# Mutating a minibinder against an archaeal SWIM-type domain-containing protein

Target sequence: MVESTQKLDEVVELIKLKQKLDAKELESYRKIFGERLDKAIESVKKKRVKKYVFKPSGIVRWIVVGKHKEHIILPEIRFCTCEDSFRQMLDGKRPLCYHLIAQKIAEAIGKYEVIEEKDEMYRFLSIDW

Starting binder, 63 residues: MSEEEERKKLMSILEEILKHLGLSEFKEERKKLMEELVESGISPQTAFMIIARLALDFHMRRN

Predicted complex (target, then binder):
């Protein structure tokens, strides 16, 4: 398996610098990440990446809106609550689903929705997460 | 893999994740909850997700 963390950092940095991938770059990285790369780019374009900032705690929850459910992302440890990440973890792999890729791209280029909420609202919001 | 093996593997994964988040408290309680959920007929996969979300809720309420 190719060093996906290193390649992820590379593609995210390219997108940060150039704001997009050209056709050759996209083809090259698609060989590594498959359709996950395309899905991640689309998710960012459609503003499906959200950063919830809770007050007064300052706790952050990154959310990526999927087809049927919203998924919690903990980027520092590469954790996502989606089924694909669960399956990868069960297989002994470090997960890299398209939601994780989308969060990295969105953060790098500043294309995400920021939502401020009160700490006490977390229990109501998390019902859907 | 057997359901027991899957359950134990999932708990190991969950606790490693939670340790990295500084959420090591209540490890035995989470283990007991996994056992109870599976015994009640909930798949280990679903039980894992339920417990993970409860742990993240606890993290929020502590702060």
């Amino acid at each position: 398996m190719v060093e996906s963390t290193q390649k992820l950092d590379e593609v995210v940095e390219l997108i940060k610098l150039k704001q997009k991938l050209d056709a050759k770059e996209l083809e090259s990285y698609r060989k590594i990440f498959g359709e996950r790369l395309d899905k991640a780019i689309e998710s960012v374009k459609k503003k499906r990446v959200k950063k919830y900032v809770f007050k007064p705690s300052g706790i952050v929850r990154w959310i990526v809106v999927g087809k049927h459910k919203e998924h919690i992302i903990l980027p520092e440890i590469r954790f996502c609550t989606c089924e694909d990440s669960f399956r990868q973890m069960l297989d002994g792999k470090r997960p890299l689903c398209y939601h994780l890729i989308a969060q990295k791209i969105a953060e790098a280029i500043g294309k995400y929705e920021v939502i401020e909420e009160k700490d006490e609202m977390y229990r109501f919001l998390s019902i859907d997460w | 893999m057997s359901e027991e093996e899957e359950r134990k593997k999932l708990m190991s994964i969950l606790e490693e994740i939670l340790k990295h988040l500084g959420l090591s408290e209540f490890k035995e309680e989470r283990k007991k909850l996994m056992e109870e959920l599976v015994e009640s007929g909930i798949s280990p996969q679903t039980a894992f997700m339920i417990i993970a979300r409860l742990a993240l809720d606890f993290h929020m309420r502590r702060n």

The site on this archaeal SWIM-type domain-containing protein ran from helical Phe86, Met89 and Leu90, across Ile77 in a loop and Phe79 in a strand, to a patch formed by Phe54, Ile59, Arg61 and Tyr122. The starting binder met it with helices 1 and 3.

All structures and binding outcomes here were computed from models of the complex, not measured. Each step mutated the current lead, the best design up to that point.

## Step 1: M60F

M60F had essentially no predicted effect on binding. In helix 3, Met60 had rested against the target's Phe54, Ile59 and Tyr122. Phenylalanine kept these contacts and reached Asp119, while binder Phe48 lost touch with target Met89. The starting design remained the lead.

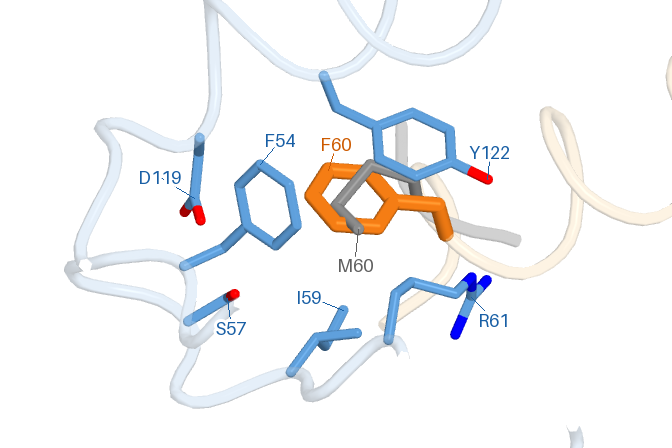
M60F near target Phe54, Ile59, Asp119 and Tyr122, with the old side chain gray, the new one orange and target residues blue. In every panel, a dashed line is a polar contact in that particular model; the text counts only contacts that most of the models share.

## Step 2: F48M+D57Y

The predicted effect of F48M+D57Y was weaker binding, and the pair was dropped. In helix 3, Phe48 had packed against the target's Phe86 and Met89, and Asp57 against its Tyr122. The variant could not be placed reliably, and either mutation might have been responsible.

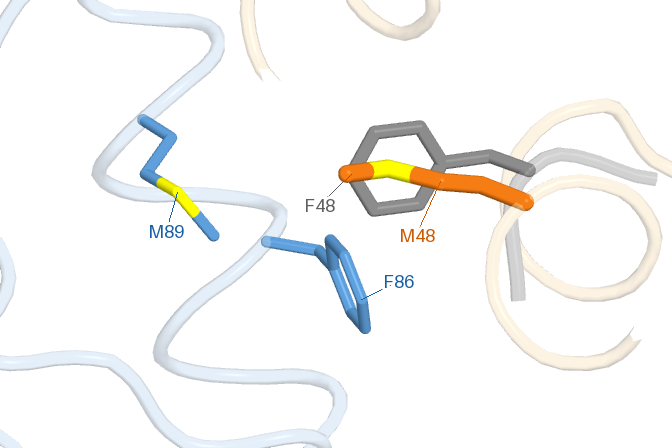
F48M beside target Phe86 and Met89.

## Step 3: I13V

With I13V, the binder was predicted to bind about as strongly as the current lead, which was retained. Valine, one carbon smaller, still reached target Met89 from helix 1, although binder Phe48 no longer did.

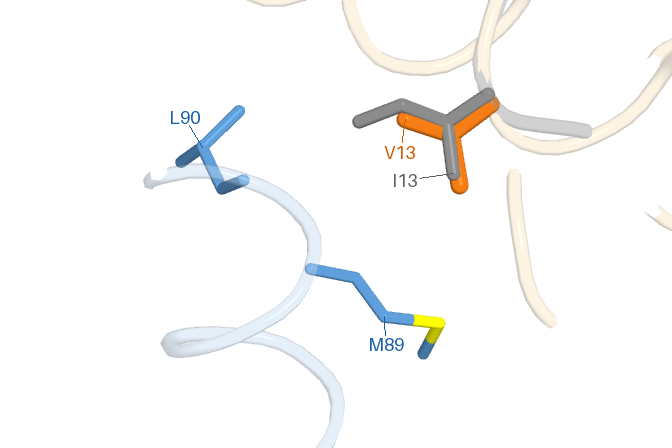
I13V beside target Met89 and Leu90.

## Step 4: D57F

D57F lowered the predicted affinity and was discarded. It replaced the small, charged side chain beside target Tyr122 with an aromatic ring. Ring stacking might seem attractive here, but the model gave no dependable pose to support it.

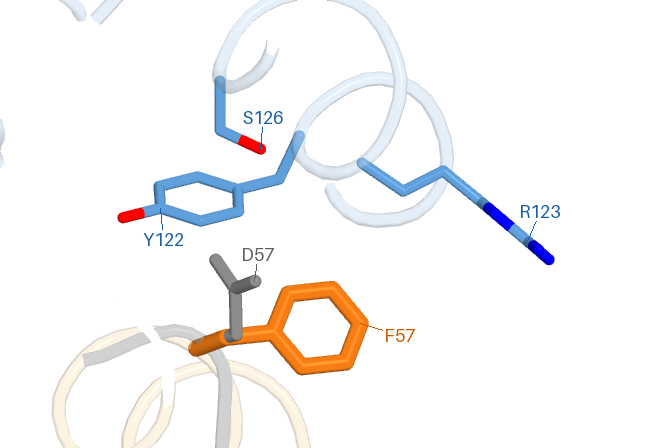
D57F near target Tyr122, Arg123 and Ser126.

## Step 5: R53D

R53D was unfavorable in the prediction and was not kept. Arg53, in helix 3, had only grazed the target's Ile127 and Trp129. Aspartate shortened the side chain and reversed its charge, but such faint contacts and an uncertain new pose left the loss unexplained.

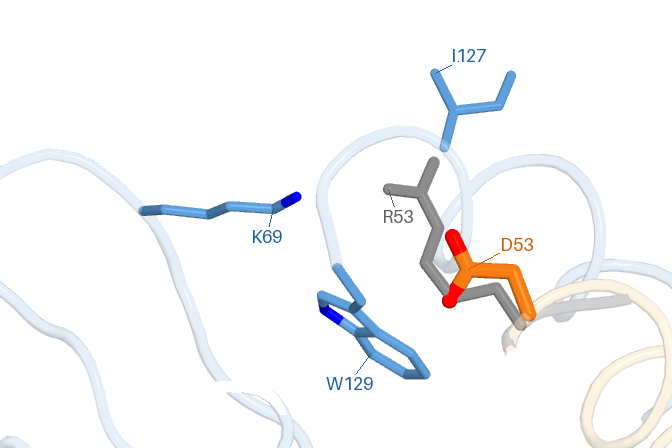
R53D laid onto the earlier design's pose, near target Lys69, Ile127 and Trp129.

## Step 6: D57G

D57G was expected to weaken binding, so the lead stood. Glycine removed the side chain that had touched target Tyr122, and the binder's placement became unclear. Glycine also tends to destabilize helices, which may have contributed.

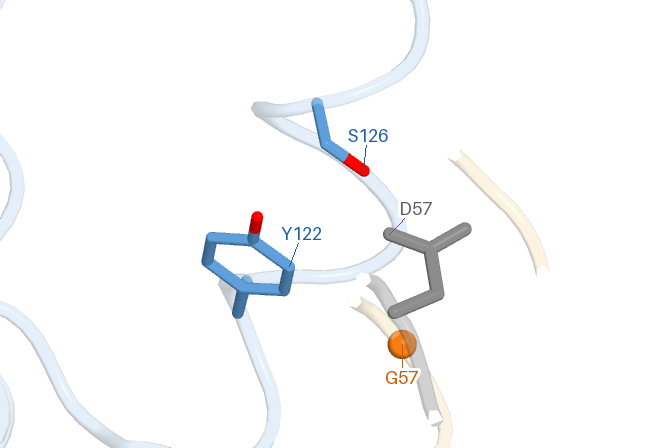
D57G near target Tyr122 and Ser126.

## Step 7: I17T

The I17T variant was predicted to bind more weakly than the current lead and was set aside. Ile17 of helix 1 had lain against the target's Ile77 and Phe79. No trustworthy pose emerged, but a smaller side chain bearing a hydroxyl plausibly suited these nonpolar neighbors less well.

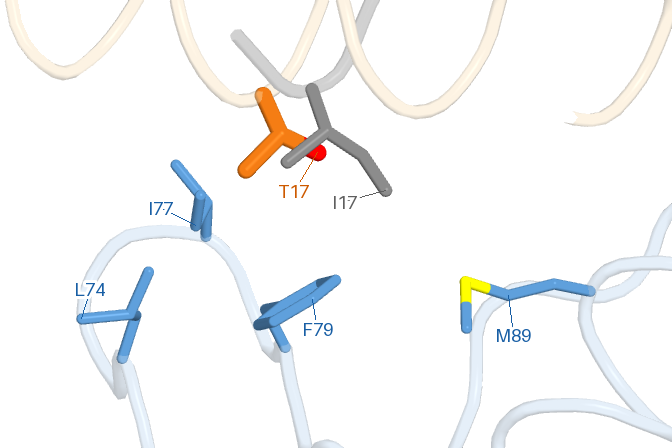
I17T among target Leu74, Ile77, Phe79 and Met89.

## Step 8: D57S

D57S left the predicted affinity roughly level, and the lead was unchanged. Serine's pose was uncertain, so the contact with target Tyr122 could not be confirmed. Compared with phenylalanine and glycine, the result hinted that a small polar side chain sufficed, even without a charge.

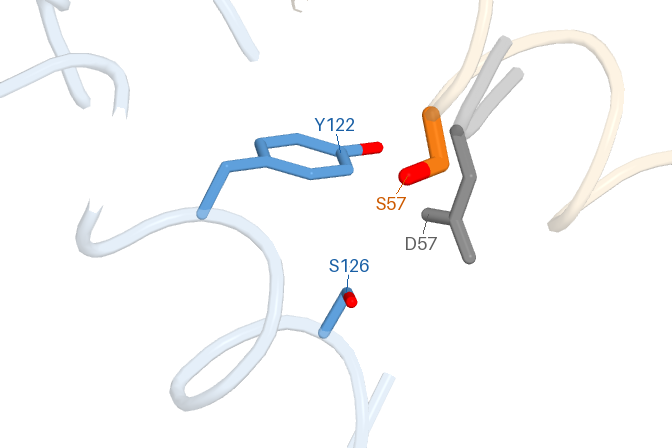
D57S near target Tyr122 and Ser126.

## Step 9: M60I

M60I was predicted to be favorable and became the current lead. Isoleucine kept methionine's contacts with target Phe54, Ile59 and Tyr122 and added Asp119, while binder Phe48 lost target Met89. Phenylalanine had made the same changes without benefit, so contacts alone did not explain the gain. The compact, branched shape perhaps fitted better.

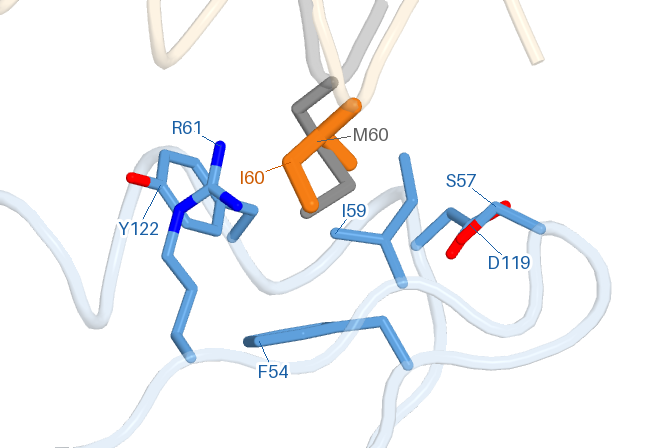
M60I near target Phe54, Ile59, Asp119 and Tyr122.

## Step 10: R53Y

The computed effect of R53Y was much weaker binding, and the mutation was rejected. In the current lead, Arg53 hydrogen-bonded to the backbone of target Trp129, despite lying near the like-charged Lys69. Tyrosine removed that charge but yielded no reliable pose. As with aspartate, arginine's reach and hydrogen-bond donors may have been missed.

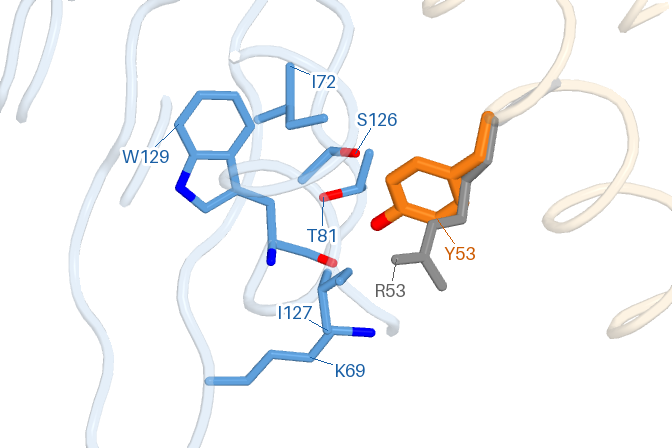
R53Y near target Lys69, Ile127 and Trp129.

## Step 11: L10K

With L10K, the binder was computed to bind far more weakly than the current lead, which stayed. Leu10 of helix 1 had covered the target's Phe86 and Leu90. The variant's position was unresolved, but burying a charge against that greasy surface would probably be costly.

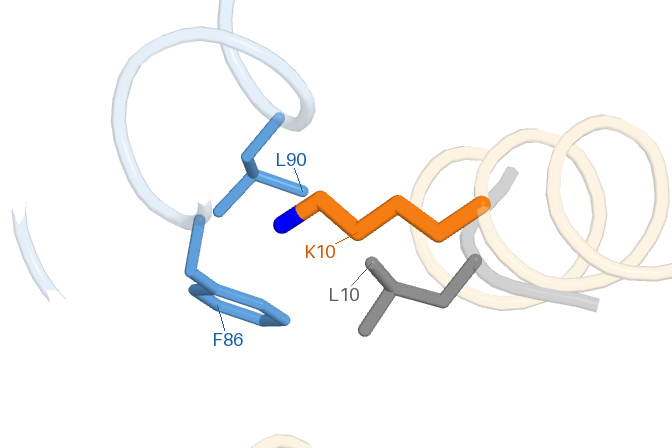
L10K laid onto the earlier design's pose, beside target Phe86 and Leu90.

## Step 12: E6P+H59N

E6P+H59N sharply lowered the predicted affinity and was abandoned. Binder Glu6 had touched target Leu90, while binder His59 had packed on target Ile59 and hydrogen-bonded to Arg61. Proline could have disrupted helix 1, and asparagine could have lost the helix 3 contacts. No credible pose emerged, and neither mutation was tested alone.

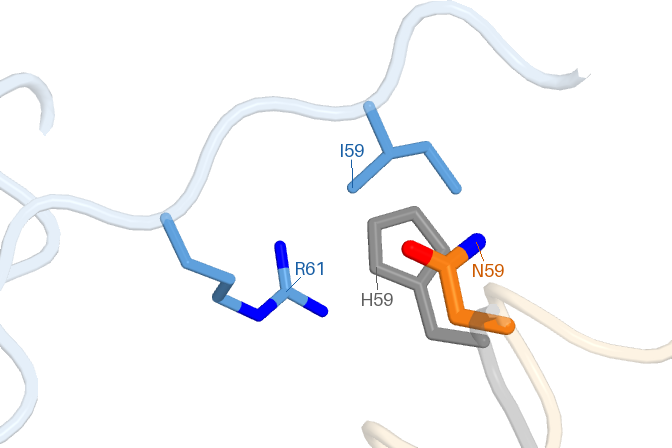
H59N beside target Ile59 and Arg61.

## Step 13: Q45E

Q45E had little predicted effect and was not carried forward. Like glutamine, the glutamate in helix 3 leaned on target Phe86, and it added a salt bridge to Arg87. Such bridges often gain little, because both charges must give up some water.

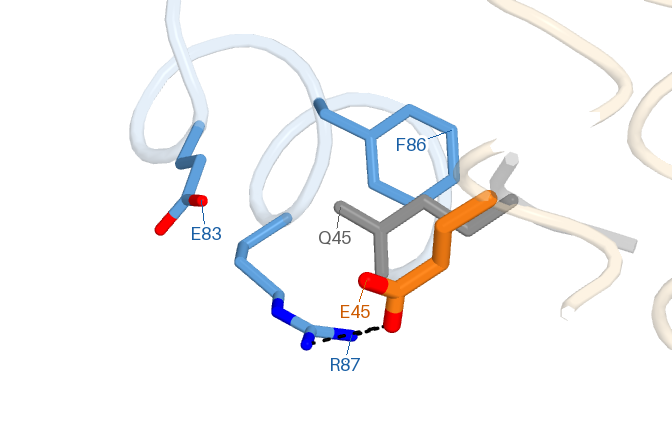
Q45E near target Glu83, Phe86 and Arg87.

## Step 14: A52V

A52V was expected to strengthen binding greatly, and it became the current lead. Ala52, in helix 3, had made no consistent target contact. Valine reached the target's Phe79, probably filling a nonpolar gap.

Other contacts shifted too. Binder Glu16 formed a salt bridge with target Arg94, binder His20 met Glu76 and binder Leu56 met Ile72, while binder Ile17 lost Ile77.

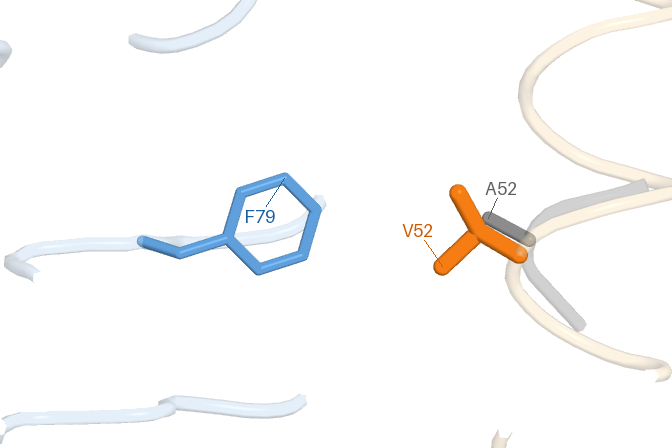
A52V beside target Phe79.

## Step 15: H20V+F48H

The H20V+F48H variant was predicted to bind far more weakly than the current lead and was dropped. In helix 1, Val20 kept histidine's contacts with target Glu76 and Ile77 but lost Leu74. The more polar His48 kept target Phe86 but lost Phe79, and the binder's Glu16 bridge to Arg94 disappeared. Thinner nonpolar packing was a plausible cause, though the two mutations could not be separated.

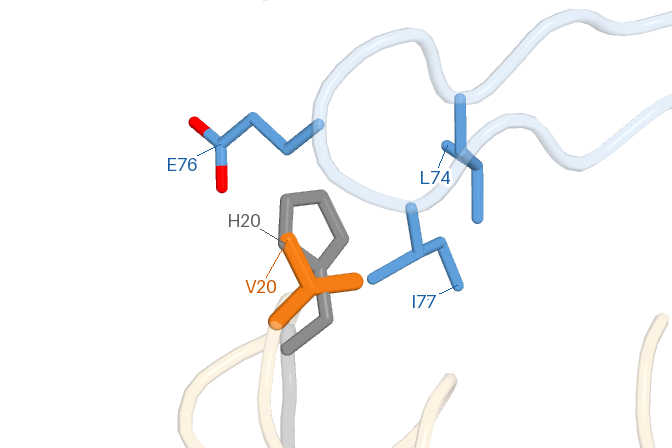
H20V near target Leu74, Glu76 and Ile77.

## Step 16: I13V

I13V, now on a lead carrying Val52 and Ile60, again neither raised nor lowered the predicted affinity appreciably. Both side chains touched target Met89, suggesting that either branched residue served. Ile13 was retained.

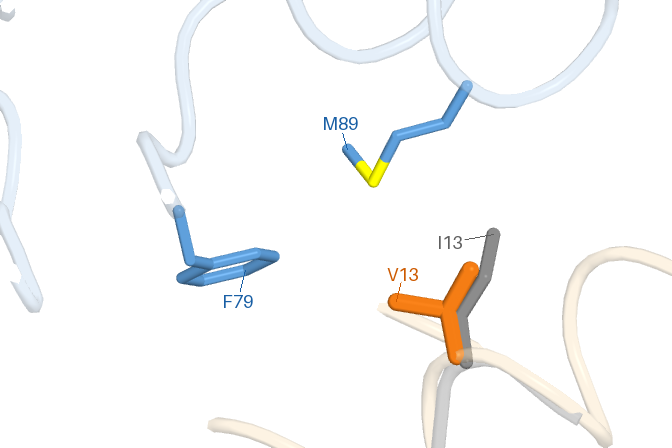
I13V near target Phe79 and Met89.

## Step 17: K9I+L10Y

K9I+L10Y was favorable in the prediction and became the current lead. In helix 1, Ile9 gave up lysine's hydrogen bond to the backbone of target Leu90 but still packed against that residue. Tyr10 covered target Phe86 and Leu90, as leucine had. Binder Ile13 also gained target Phe79, and binder Met49 gained Phe86. Better nonpolar packing may explain the improvement, but neither mutation could be credited alone.

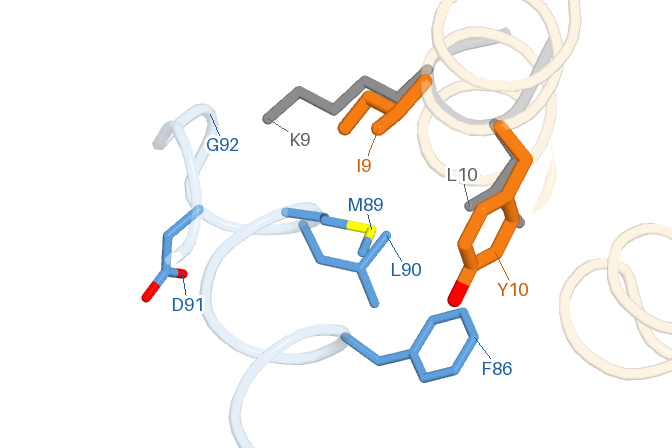
K9I+L10Y near target Phe86, Met89 and Leu90.

## Step 18: F48H+R53H

The expected effect of F48H+R53H was weaker binding, so the lead stood. His48 again held target Phe86 but lost Phe79. His53 preserved the hydrogen bond to the backbone of target Trp129 and removed the like-charge pairing with Lys69. That cast suspicion on His48, without proving it responsible.

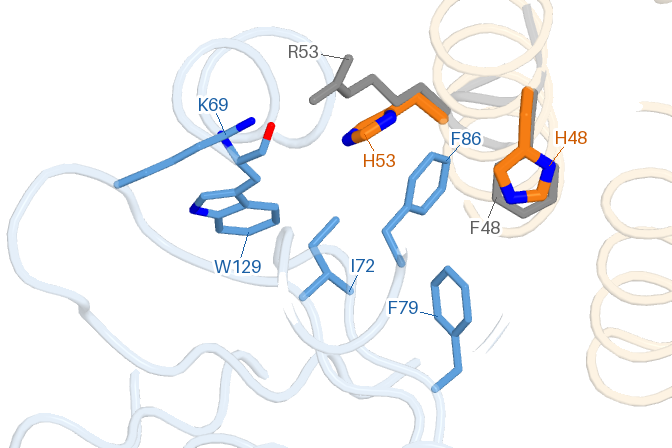
F48H+R53H near target Lys69, Phe79, Phe86 and Trp129.

## The final design

The best design carried K9I+L10Y+A52V+M60I. Its interface was modeled with confidence, and it was predicted to bind far better than the starting binder.

Final binder: MSEEEERKIYMSILEEILKHLGLSEFKEERKKLMEELVESGISPQTAFMIIVRLALDFHIRRN

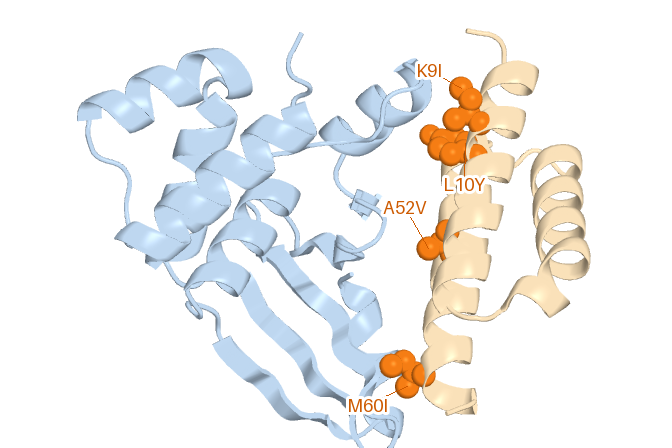
The final complex, with the target pale blue, the binder pale orange and the side chains that differ from the start as orange spheres.

## What this target wants from a binder

The predictions favored continuous nonpolar cover over the target's Ile77, Phe79, Phe86, Met89 and Leu90. On the binder, that meant valine rather than alanine at 52, the largest gain, along with isoleucine at 17, isoleucine or valine at 13, and Ile9 paired with Tyr10. Phe48 appeared worth keeping, although it was only ever mutated in pairs. At the target's Phe54, Ile59 and Tyr122 patch, isoleucine at binder position 60 outperformed methionine and phenylalanine.

Around this core, the models favored retaining the binder's Arg53 near the target's Trp129 backbone and a small polar residue at 57. Binder His20 and His59 were also best left in place, on the weaker evidence of paired mutations. An added salt bridge from position 45 brought no clear benefit.

The predictions argued against lysine at 10, threonine at 17, aspartate or tyrosine at 53, and phenylalanine or glycine at 57. Proline in helix 1 and histidine at 48 were also suspect, though neither was tested alone.